# Recognizing an aromatic patch among lysines on a TetR regulator

A surface that mixes aromatic rings with charged and hydroxyl groups poses a double problem. A binder must cover the rings closely enough to exclude water, yet supply partners for the polar groups it buries along the way. Such a site, largely helical, was the subject here, on a TetR family transcriptional regulator from Bacillota.

Target sequence: MGKREDILNATLDLITEEGLQSITFSKIFKRANVGSATFYHYFDNKEVLVNELYKNTSKQMSEFVIKDYDIAATLYEKFRFFLKKTADFAISHPNELWFLENYAHSPFISEEIRNAVDPTISEFINIIAEGQRQGIIKDMNPVVCFQIVGGSILFVIRGHLSNKYPLSDSEIQQTIEVCWKGIKV

Starting minibinder: SAEKERLKANLLSALKKIQEARAAGDKELTDKYFDEFDDAAIDISEFFDARGMAKAIEVLEDASLSAMKMHLAGDYTDEELLEQVNKIVEAVNS

Backbone model:
Amino acid sequence: MGKREDILNATLDLITEEGLQSITFSKIFKRANVGSATFYHYFDNKEVLVNELYKNTSKQMSEFVIKDYDIAATLYEKFRFFLKKTADFAISHPNELWFLENYAHSPFISEEIRNAVDPTISEFINIIAEGQRQGIIKDMNPVVCFQIVGGSILFVIRGHLSNKYPLSDSEIQQTIEVCWKGIKV
Amino acid sequence: SAEKERLKANLLSALKKIQEARAAGDKELTDKYFDEFDDAAIDISEFFDARGMAKAIEVLEDASLSAMKMHLAGDYTDEELLEQVNKIVEAVNS
Repeated sequence: MGKREDILNATLDLITEEGLQSITFSKIFKRANVGSATFYHYFDNKEVLVNELYKNTSKQMSEFVIKDYDIAATLYEKFRFFLKKTADFAISHPNELWFLENYAHSPFISEEIRNAVDPTISEFINIIAEGQRQGIIKDMNPVVCFQIVGGSILFVIRGHLSNKYPLSDSEIQQTIEVCWKGIKV
Repeated sequence: SAEKERLKANLLSALKKIQEARAAGDKELTDKYFDEFDDAAIDISEFFDARGMAKAIEVLEDASLSAMKMHLAGDYTDEELLEQVNKIVEAVNS
């Protein structure tokens, strides 16, 4: 693992533990086991660091969700794959998800990074649009469909992670089925 | 206070050592004394953090960044480095 990744991981840990306003370079240097020269080689300041963290974490989620995606699968199989991978990421990477959600609309994150095209999100929206063209998915804004189904699965997982209820793999599959039935014709 | 005086003394001692090593053309020793500068700045950061002095931390972090950029680039005068150190000293006094 490189020193850049060590700094990014330390920063994520500190932000999730104490919040952005409470972190200092001193805490980052100690947690990452780096000196200031090494830190400034990679990051000009705290704002750059946090923006790079957001970009890196977004990429991590995107790559996790698309991994092993089968372009030849049926429309329903593709839909289920994306939602299951999204749920799996939320369960296995709760700090990463928390960070992305809490900073998605923060003015601290540059507009360029917030508005960057995510190829995994683009592919999922394309799946929805294709289902609409085939008459399988309801005729509505495909971006809104994406928000409804993605938002639903993430919110259900967050309730579970907050200890509000247990959530089995079969209950995750049921949630995906509810999402599908909600958007299909 | 005694704690503030100790923090300033450690930082100024590191500065003096840096200036002497640079005058001698000793790059390796200059690097070592910038490590001491970093250690002194970390102690000041911890002092400010314990007291909720967020603005003082900003001043310290900006000045420390400038000093380290000067060191890595190698293109600076003793007066330019002292200017950054004085910003930190003033923040400790505030």

All structures and shifts in binding were computed, and none was checked by measurement. Each design was compared with the baseline, the best sequence up to that point. Changes always refer to the binder, and target residues are identified as such.

## The acidic side chains and their neighbors

The first design combined E46→M and E61→M. On helix 2, E46 had formed a salt bridge with target K30. On helix 3, E61 had paired with target K46 while lying against target F25 and hydrogen bonding to its backbone. When it came to this pair of changes, predicted binding got much worse. The binder could no longer be placed reliably on the target. Methionine has roughly the reach of glutamate but no charge, so the loss of polar partners was a likely cause, though the two positions could not be judged separately.

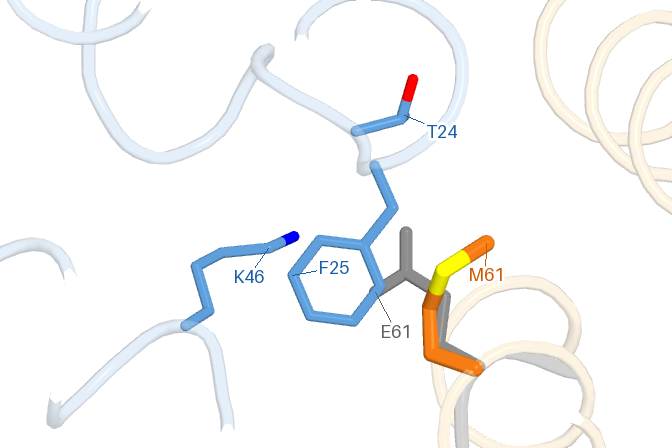
E61→M laid onto the baseline pose near target T24, F25 and K46, with the old side chain gray, the new one orange and target residues blue. Dashes in these pictures mark polar contacts in a single prediction; only those that persist from model to model count as bonds in the text.

The next design made the single change E61→N, replacing the partner of target F25 and K46. Predicted affinity for this variant went down sharply, and no dependable pose emerged. Asparagine can accept hydrogen bonds, but it is neutral and one carbon shorter. It could not form the salt bridge and probably fell short of the backbone as well.

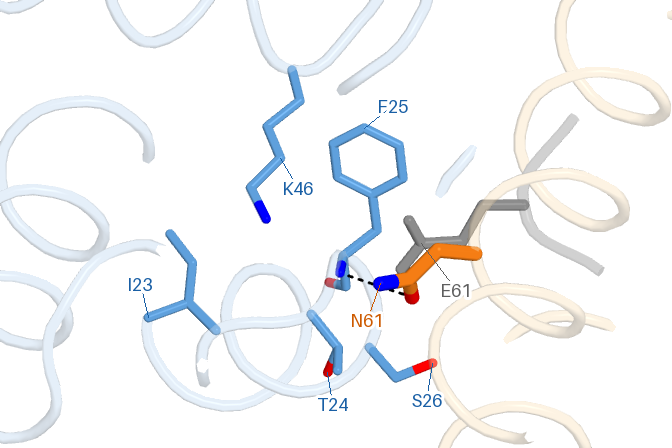
E61→N beside target T24, F25, S26 and K46.

S45→N altered a helix 2 serine that had only grazed target T24 and S26. Bearing this substitution, the binder was predicted to bind far less strongly. Its position on the target became uncertain, so no contacts explained the loss. One possibility was that serine occupied a gap too narrow for an amide, since a residue that makes little contact may still have little room.

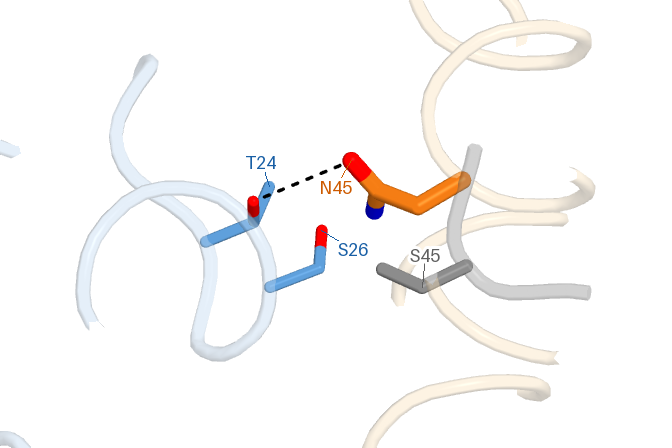
S45→N beside target T24 and S26.

## Helix 3 and the aromatic patch

S64→W and A73→E came together on helix 3, where neither original residue had kept steady contact with the target. The pair amounted to a large upgrade in predicted binding, and both changes entered the baseline. W64 lay against target F25 and F29, while E73 made no lasting contact. Elsewhere, L65 gained contact with target N45, and M68 with target S36. Covering the phenylalanines with a broad indole ring was the most plausible source of the gain, although the tryptophan was never tested alone.

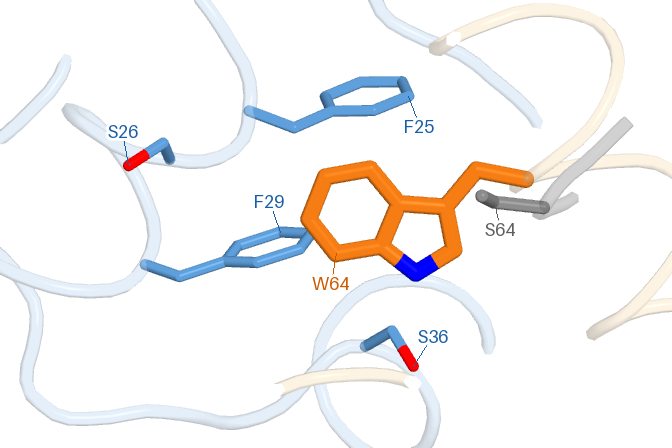
S64→W among target F25, S26, F29 and S36.

One turn along the helix, M68→G removed a side chain that had rested on target S36 and A37. As a result, computed affinity increased, and the glycine was carried forward. G68 scarcely reached those residues, but other contacts appeared: D38 with target G35, I42 with target K30, and W64 with target S26. Glycine usually costs a helix some stability, but here removing the methionine may have let both helices settle closer to the target.

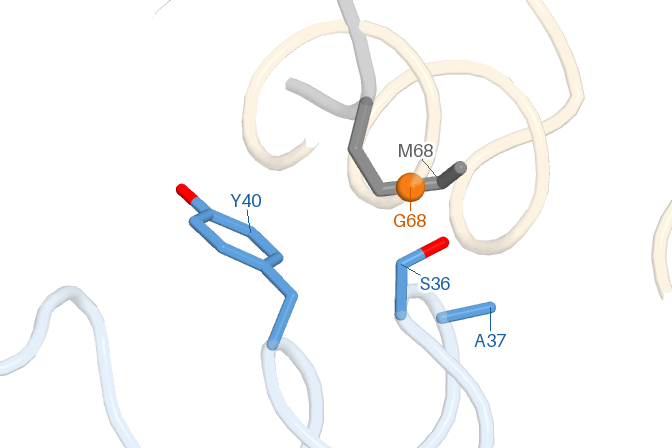
M68→G opposite target S36, A37 and Y40.

S45→Y was paired with L65→N. The serine had brushed target T24 and S26, whereas the leucine had nestled among target F25, F39, Y40 and N45. With these changes, modelled binding got much worse, and no trustworthy complex was obtained. Either could have been responsible: tyrosine might have crowded position 45, while asparagine brought a polar amide to a largely aromatic hollow.

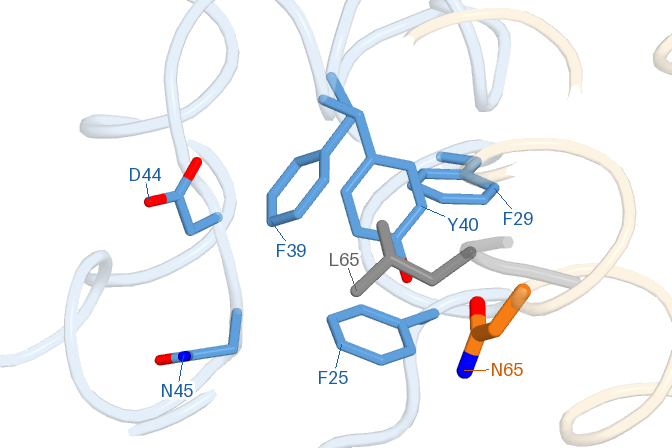
L65→N among target F25, F39, Y40 and N45.

## The periphery and helix 2

K55→E reversed the charge of a helix 3 residue that had no persistent target contact. Predicted affinity for the variant stayed about the same, and the baseline kept its lysine. The glutamate found no partner either, which suggested that this position lay too far from the target for its charge to matter much.

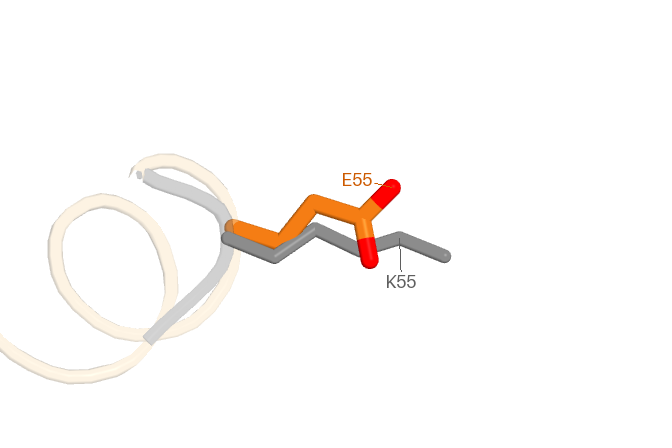
K55→E, with no target residue near enough to be drawn.

On helix 2, S45→H replaced the serine near target T24 and S26, while D49→E lengthened the acid paired with target K27. Bearing both substitutions, the binder was expected to bind far less strongly, and its pose was unresolved. The longer acid kept its charge but might have misaligned the salt bridge. Histidine, like asparagine and tyrosine before it, was larger than serine, consistent with limited space at position 45.

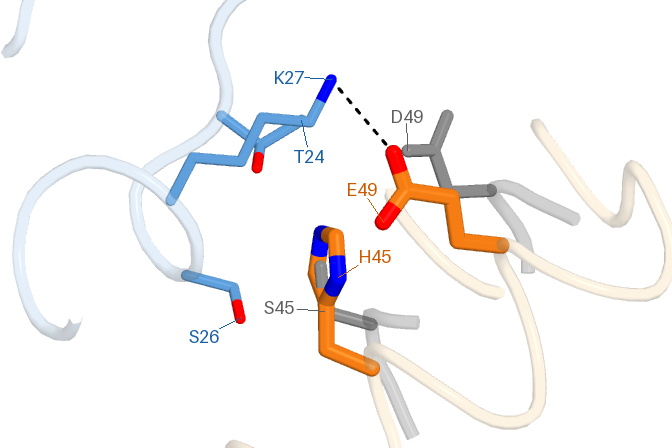
S45→H and D49→E near target T24, S26 and K27.

## The contact face of helix 3

G68→I and K69→Y changed a glycine that had skimmed target S36 and A37 and a lysine that had leaned on target Y40. Together they were a downgrade to predicted binding. I68 pressed against target S36 and Y40, and Y69 also met that tyrosine. However, the contacts that D38, I42 and W64 had gained with the glycine disappeared. This reversal suggested that bulk at position 68 propped the proteins apart, although a contribution from Y69 could not be excluded.

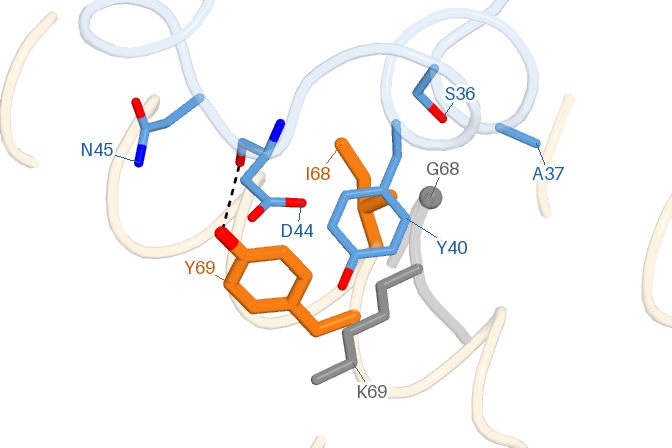
G68→I and K69→Y facing target S36, A37 and Y40.

Another design joined E61→L with W64→L. The glutamate had engaged target T24, F25 and K46, and the tryptophan had covered target F25, S26 and F29. As a result of the two changes, predicted affinity decreased steeply, leaving no reliable bound arrangement. Leucine could neither reproduce the polar bonds of the carboxylate nor span as much surface as the indole, so both losses may have counted.

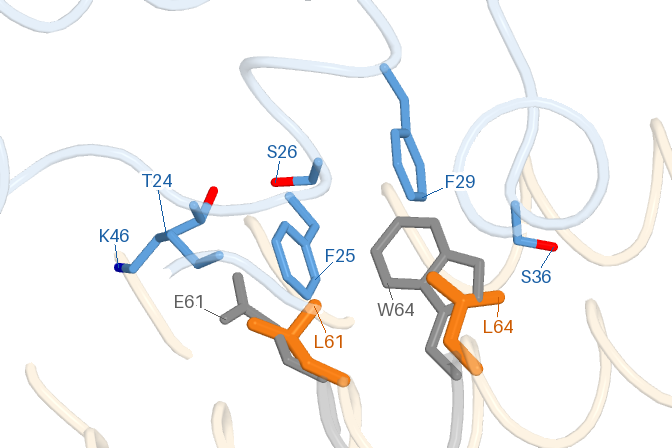
E61→L and W64→L near target F25, S26, F29 and K46.

E46→R and E61→W replaced the acids paired with target K30 and K46, respectively. When it came to this combination, computed binding got much worse, and the binder had no well-defined placement. Arginine would have set a positive charge opposite a lysine, while tryptophan would have put a bulky ring where a carboxylate had accepted a backbone hydrogen bond. Either mismatch might have sufficed.

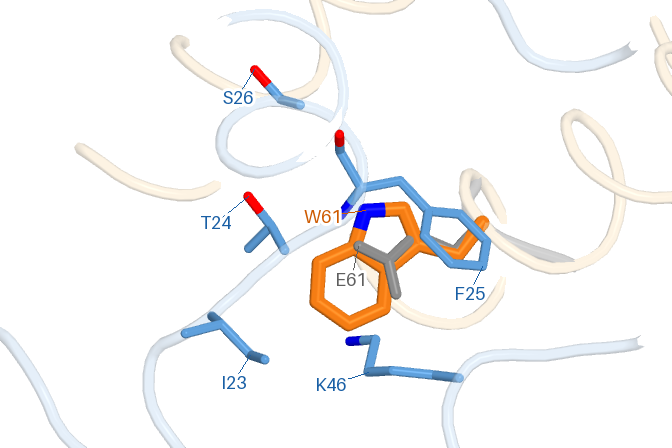
E61→W laid onto the baseline pose near target T24, F25, S26 and K46.

K69→M and L72→W altered two residues that had rested on target Y40, the leucine also touching target H41. Predicted affinity for this variant stayed roughly level, and neither change was kept. M69 retained the contact with target Y40, and W72 reached target A37 as well as Y40 and H41. Binder E73 now touched target Y40 and hydrogen bonded to it. The contacts did not explain why this richer interface brought no clear benefit.

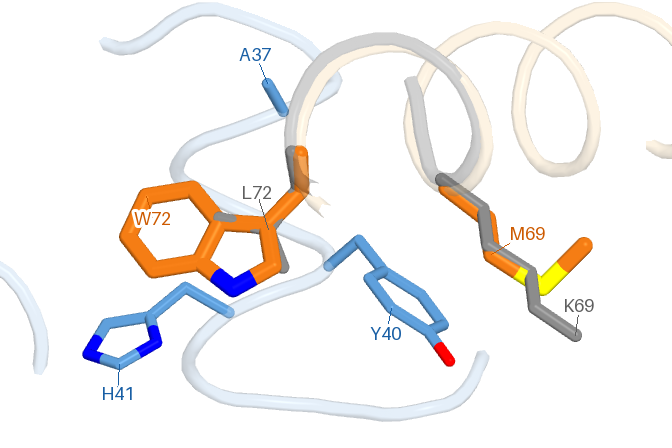
K69→M and L72→W beside target A37, Y40 and H41.

## Backbone hydrogen bonds and nearby packing

D38→S shortened a helix 2 residue that had lain against target G35 and hydrogen bonded to both the backbone and side chain of target S36. Bearing this substitution, the binder bound far less strongly in the prediction. S38 made only glancing contact with target S36. A carboxylate can accept hydrogen bonds through both oxygens, and the short, neutral serine apparently could not take over that role.

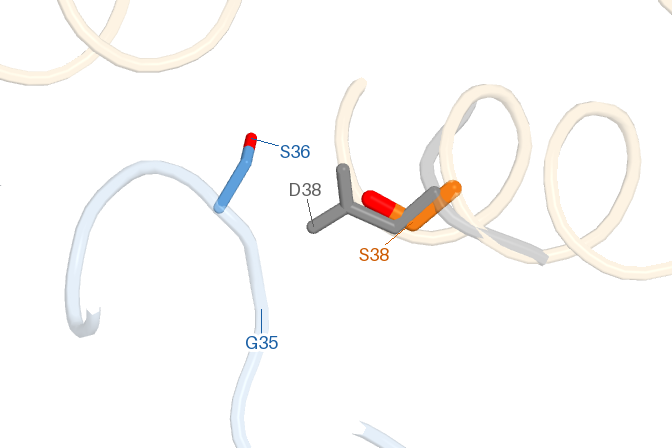
D38→S beside target G35 and S36.

E61→H was combined with L72→Q, replacing the acid at target T24, F25 and K46 and the leucine on target Y40 and H41. The pair was a severe downgrade to modelled binding, with no convincing pose. Histidine lacks a negative charge, and glutamine offers less nonpolar surface than leucine. The earlier asparagine result made position 61 the likelier cause, without clearing position 72.

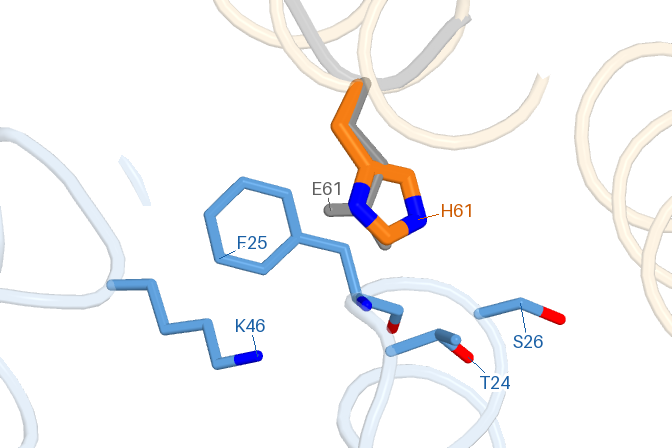
E61→H near target T24, F25, S26 and K46.

E46→I and E61→K again exchanged the partners of target K30 and K46. As a result, expected affinity decreased greatly, and the complex could not be modelled with confidence. Isoleucine offered the first lysine no countercharge, and the new binder lysine probably repelled the second.

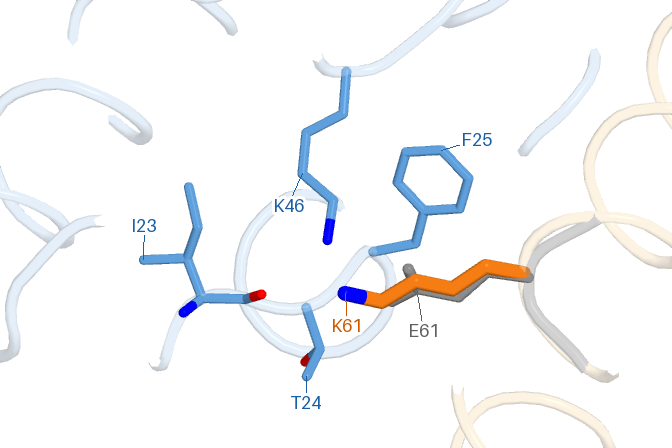
E61→K laid onto the baseline pose near target T24, F25 and K46.

I57→L moved the branch point of a helix 3 side chain that had sat against target T24. With this change, predicted binding stayed about where it was, and the baseline retained isoleucine. Leucine only brushed the threonine, suggesting that close packing here contributed little.

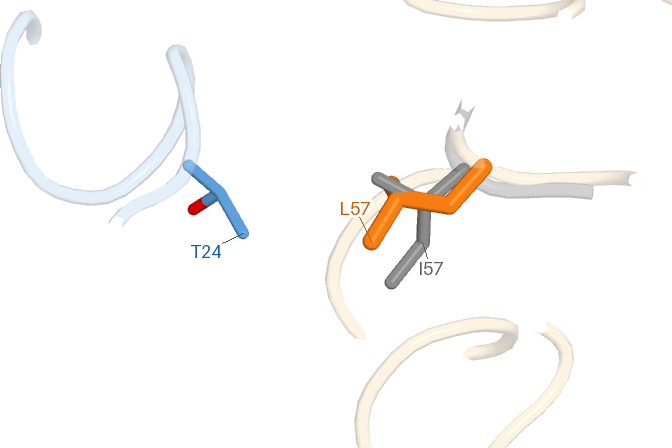
I57→L beside target T24.

D38→H and E61→M replaced the acids that had hydrogen bonded to the target backbone at S36 and F25, respectively. Predicted affinity for the variant went down sharply, and no clear binding geometry remained. Both positions had been sensitive to single changes, so losing either carboxylate could plausibly have done the damage.

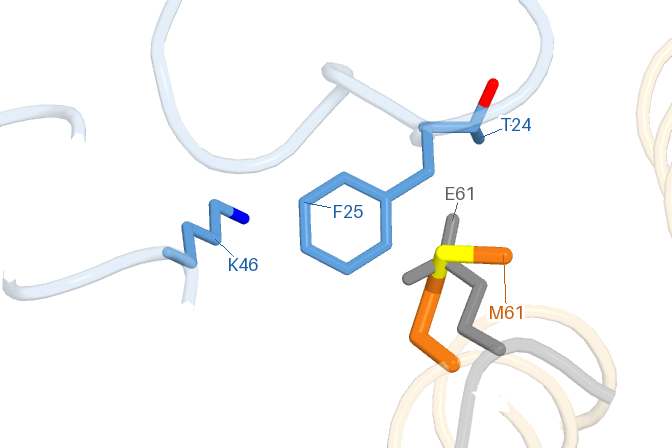
E61→M near target T24, F25 and K46.

E61→I, made alone, put a branched hydrocarbon in place of the acid contacting target T24, F25 and K46. Bearing it, the binder was predicted to bind far less strongly and could not be positioned with any certainty. As with the other replacements here, the likely reason was that the new side chain could not supply the salt bridge and backbone hydrogen bond together.

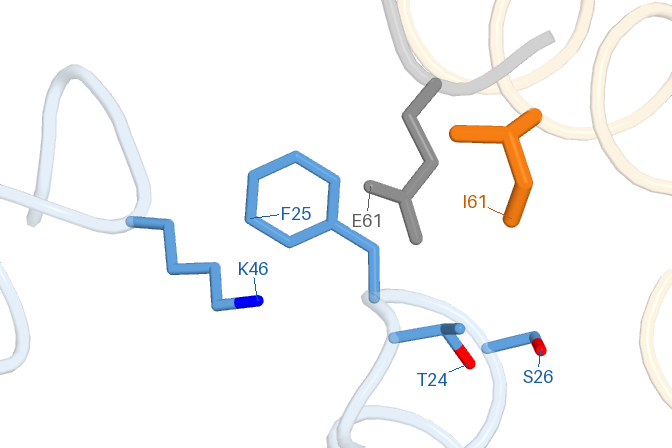
E61→I near target T24, F25, S26 and K46.

## The interface as a whole

The best design carried S64→W, M68→G and A73→E. It ranked far above the starting sequence in predicted binding, and its interface was modelled with confidence.

Final sequence: SAEKERLKANLLSALKKIQEARAAGDKELTDKYFDEFDDAAIDISEFFDARGMAKAIEVLEDAWLSAGKMHLEGDYTDEELLEQVNKIVEAVNS

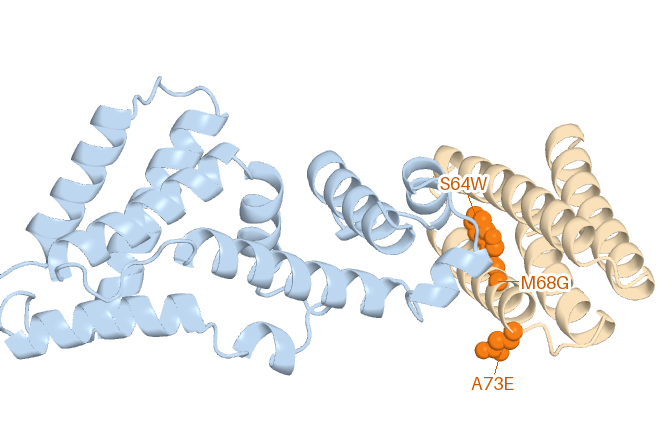
The whole final complex, with the target pale blue, the binder pale orange and the side chains that differ from the start as orange spheres.

The predictions favored a binder that combined well-placed acids with nonpolar cover for the target's rings. The clearest preferences were aspartate at position 38, hydrogen bonded to target S36, and glutamate at 61, linking the backbone of target F25 with target K46. Every design that replaced either fared much worse. Binder E46 and D49 paired with target K30 and K27, while W64 and L65 covered the aromatic patch of target F25, F29, F39 and Y40. Acids appeared to suit the former pair and large hydrophobic side chains the latter, although that evidence came only from combined changes.

The predictions also favored small residues where the proteins seemed to approach closely, namely serine at 45 and glycine at 68. Positions 55 and 57 tolerated the changes tried, as did 69 and 72 when given methionine and tryptophan together. The features to avoid were added bulk at 45 or 68, loss of the carboxylate at 38 or 61 and, less certainly, a polar residue at 65 or positive charge facing the target's lysines.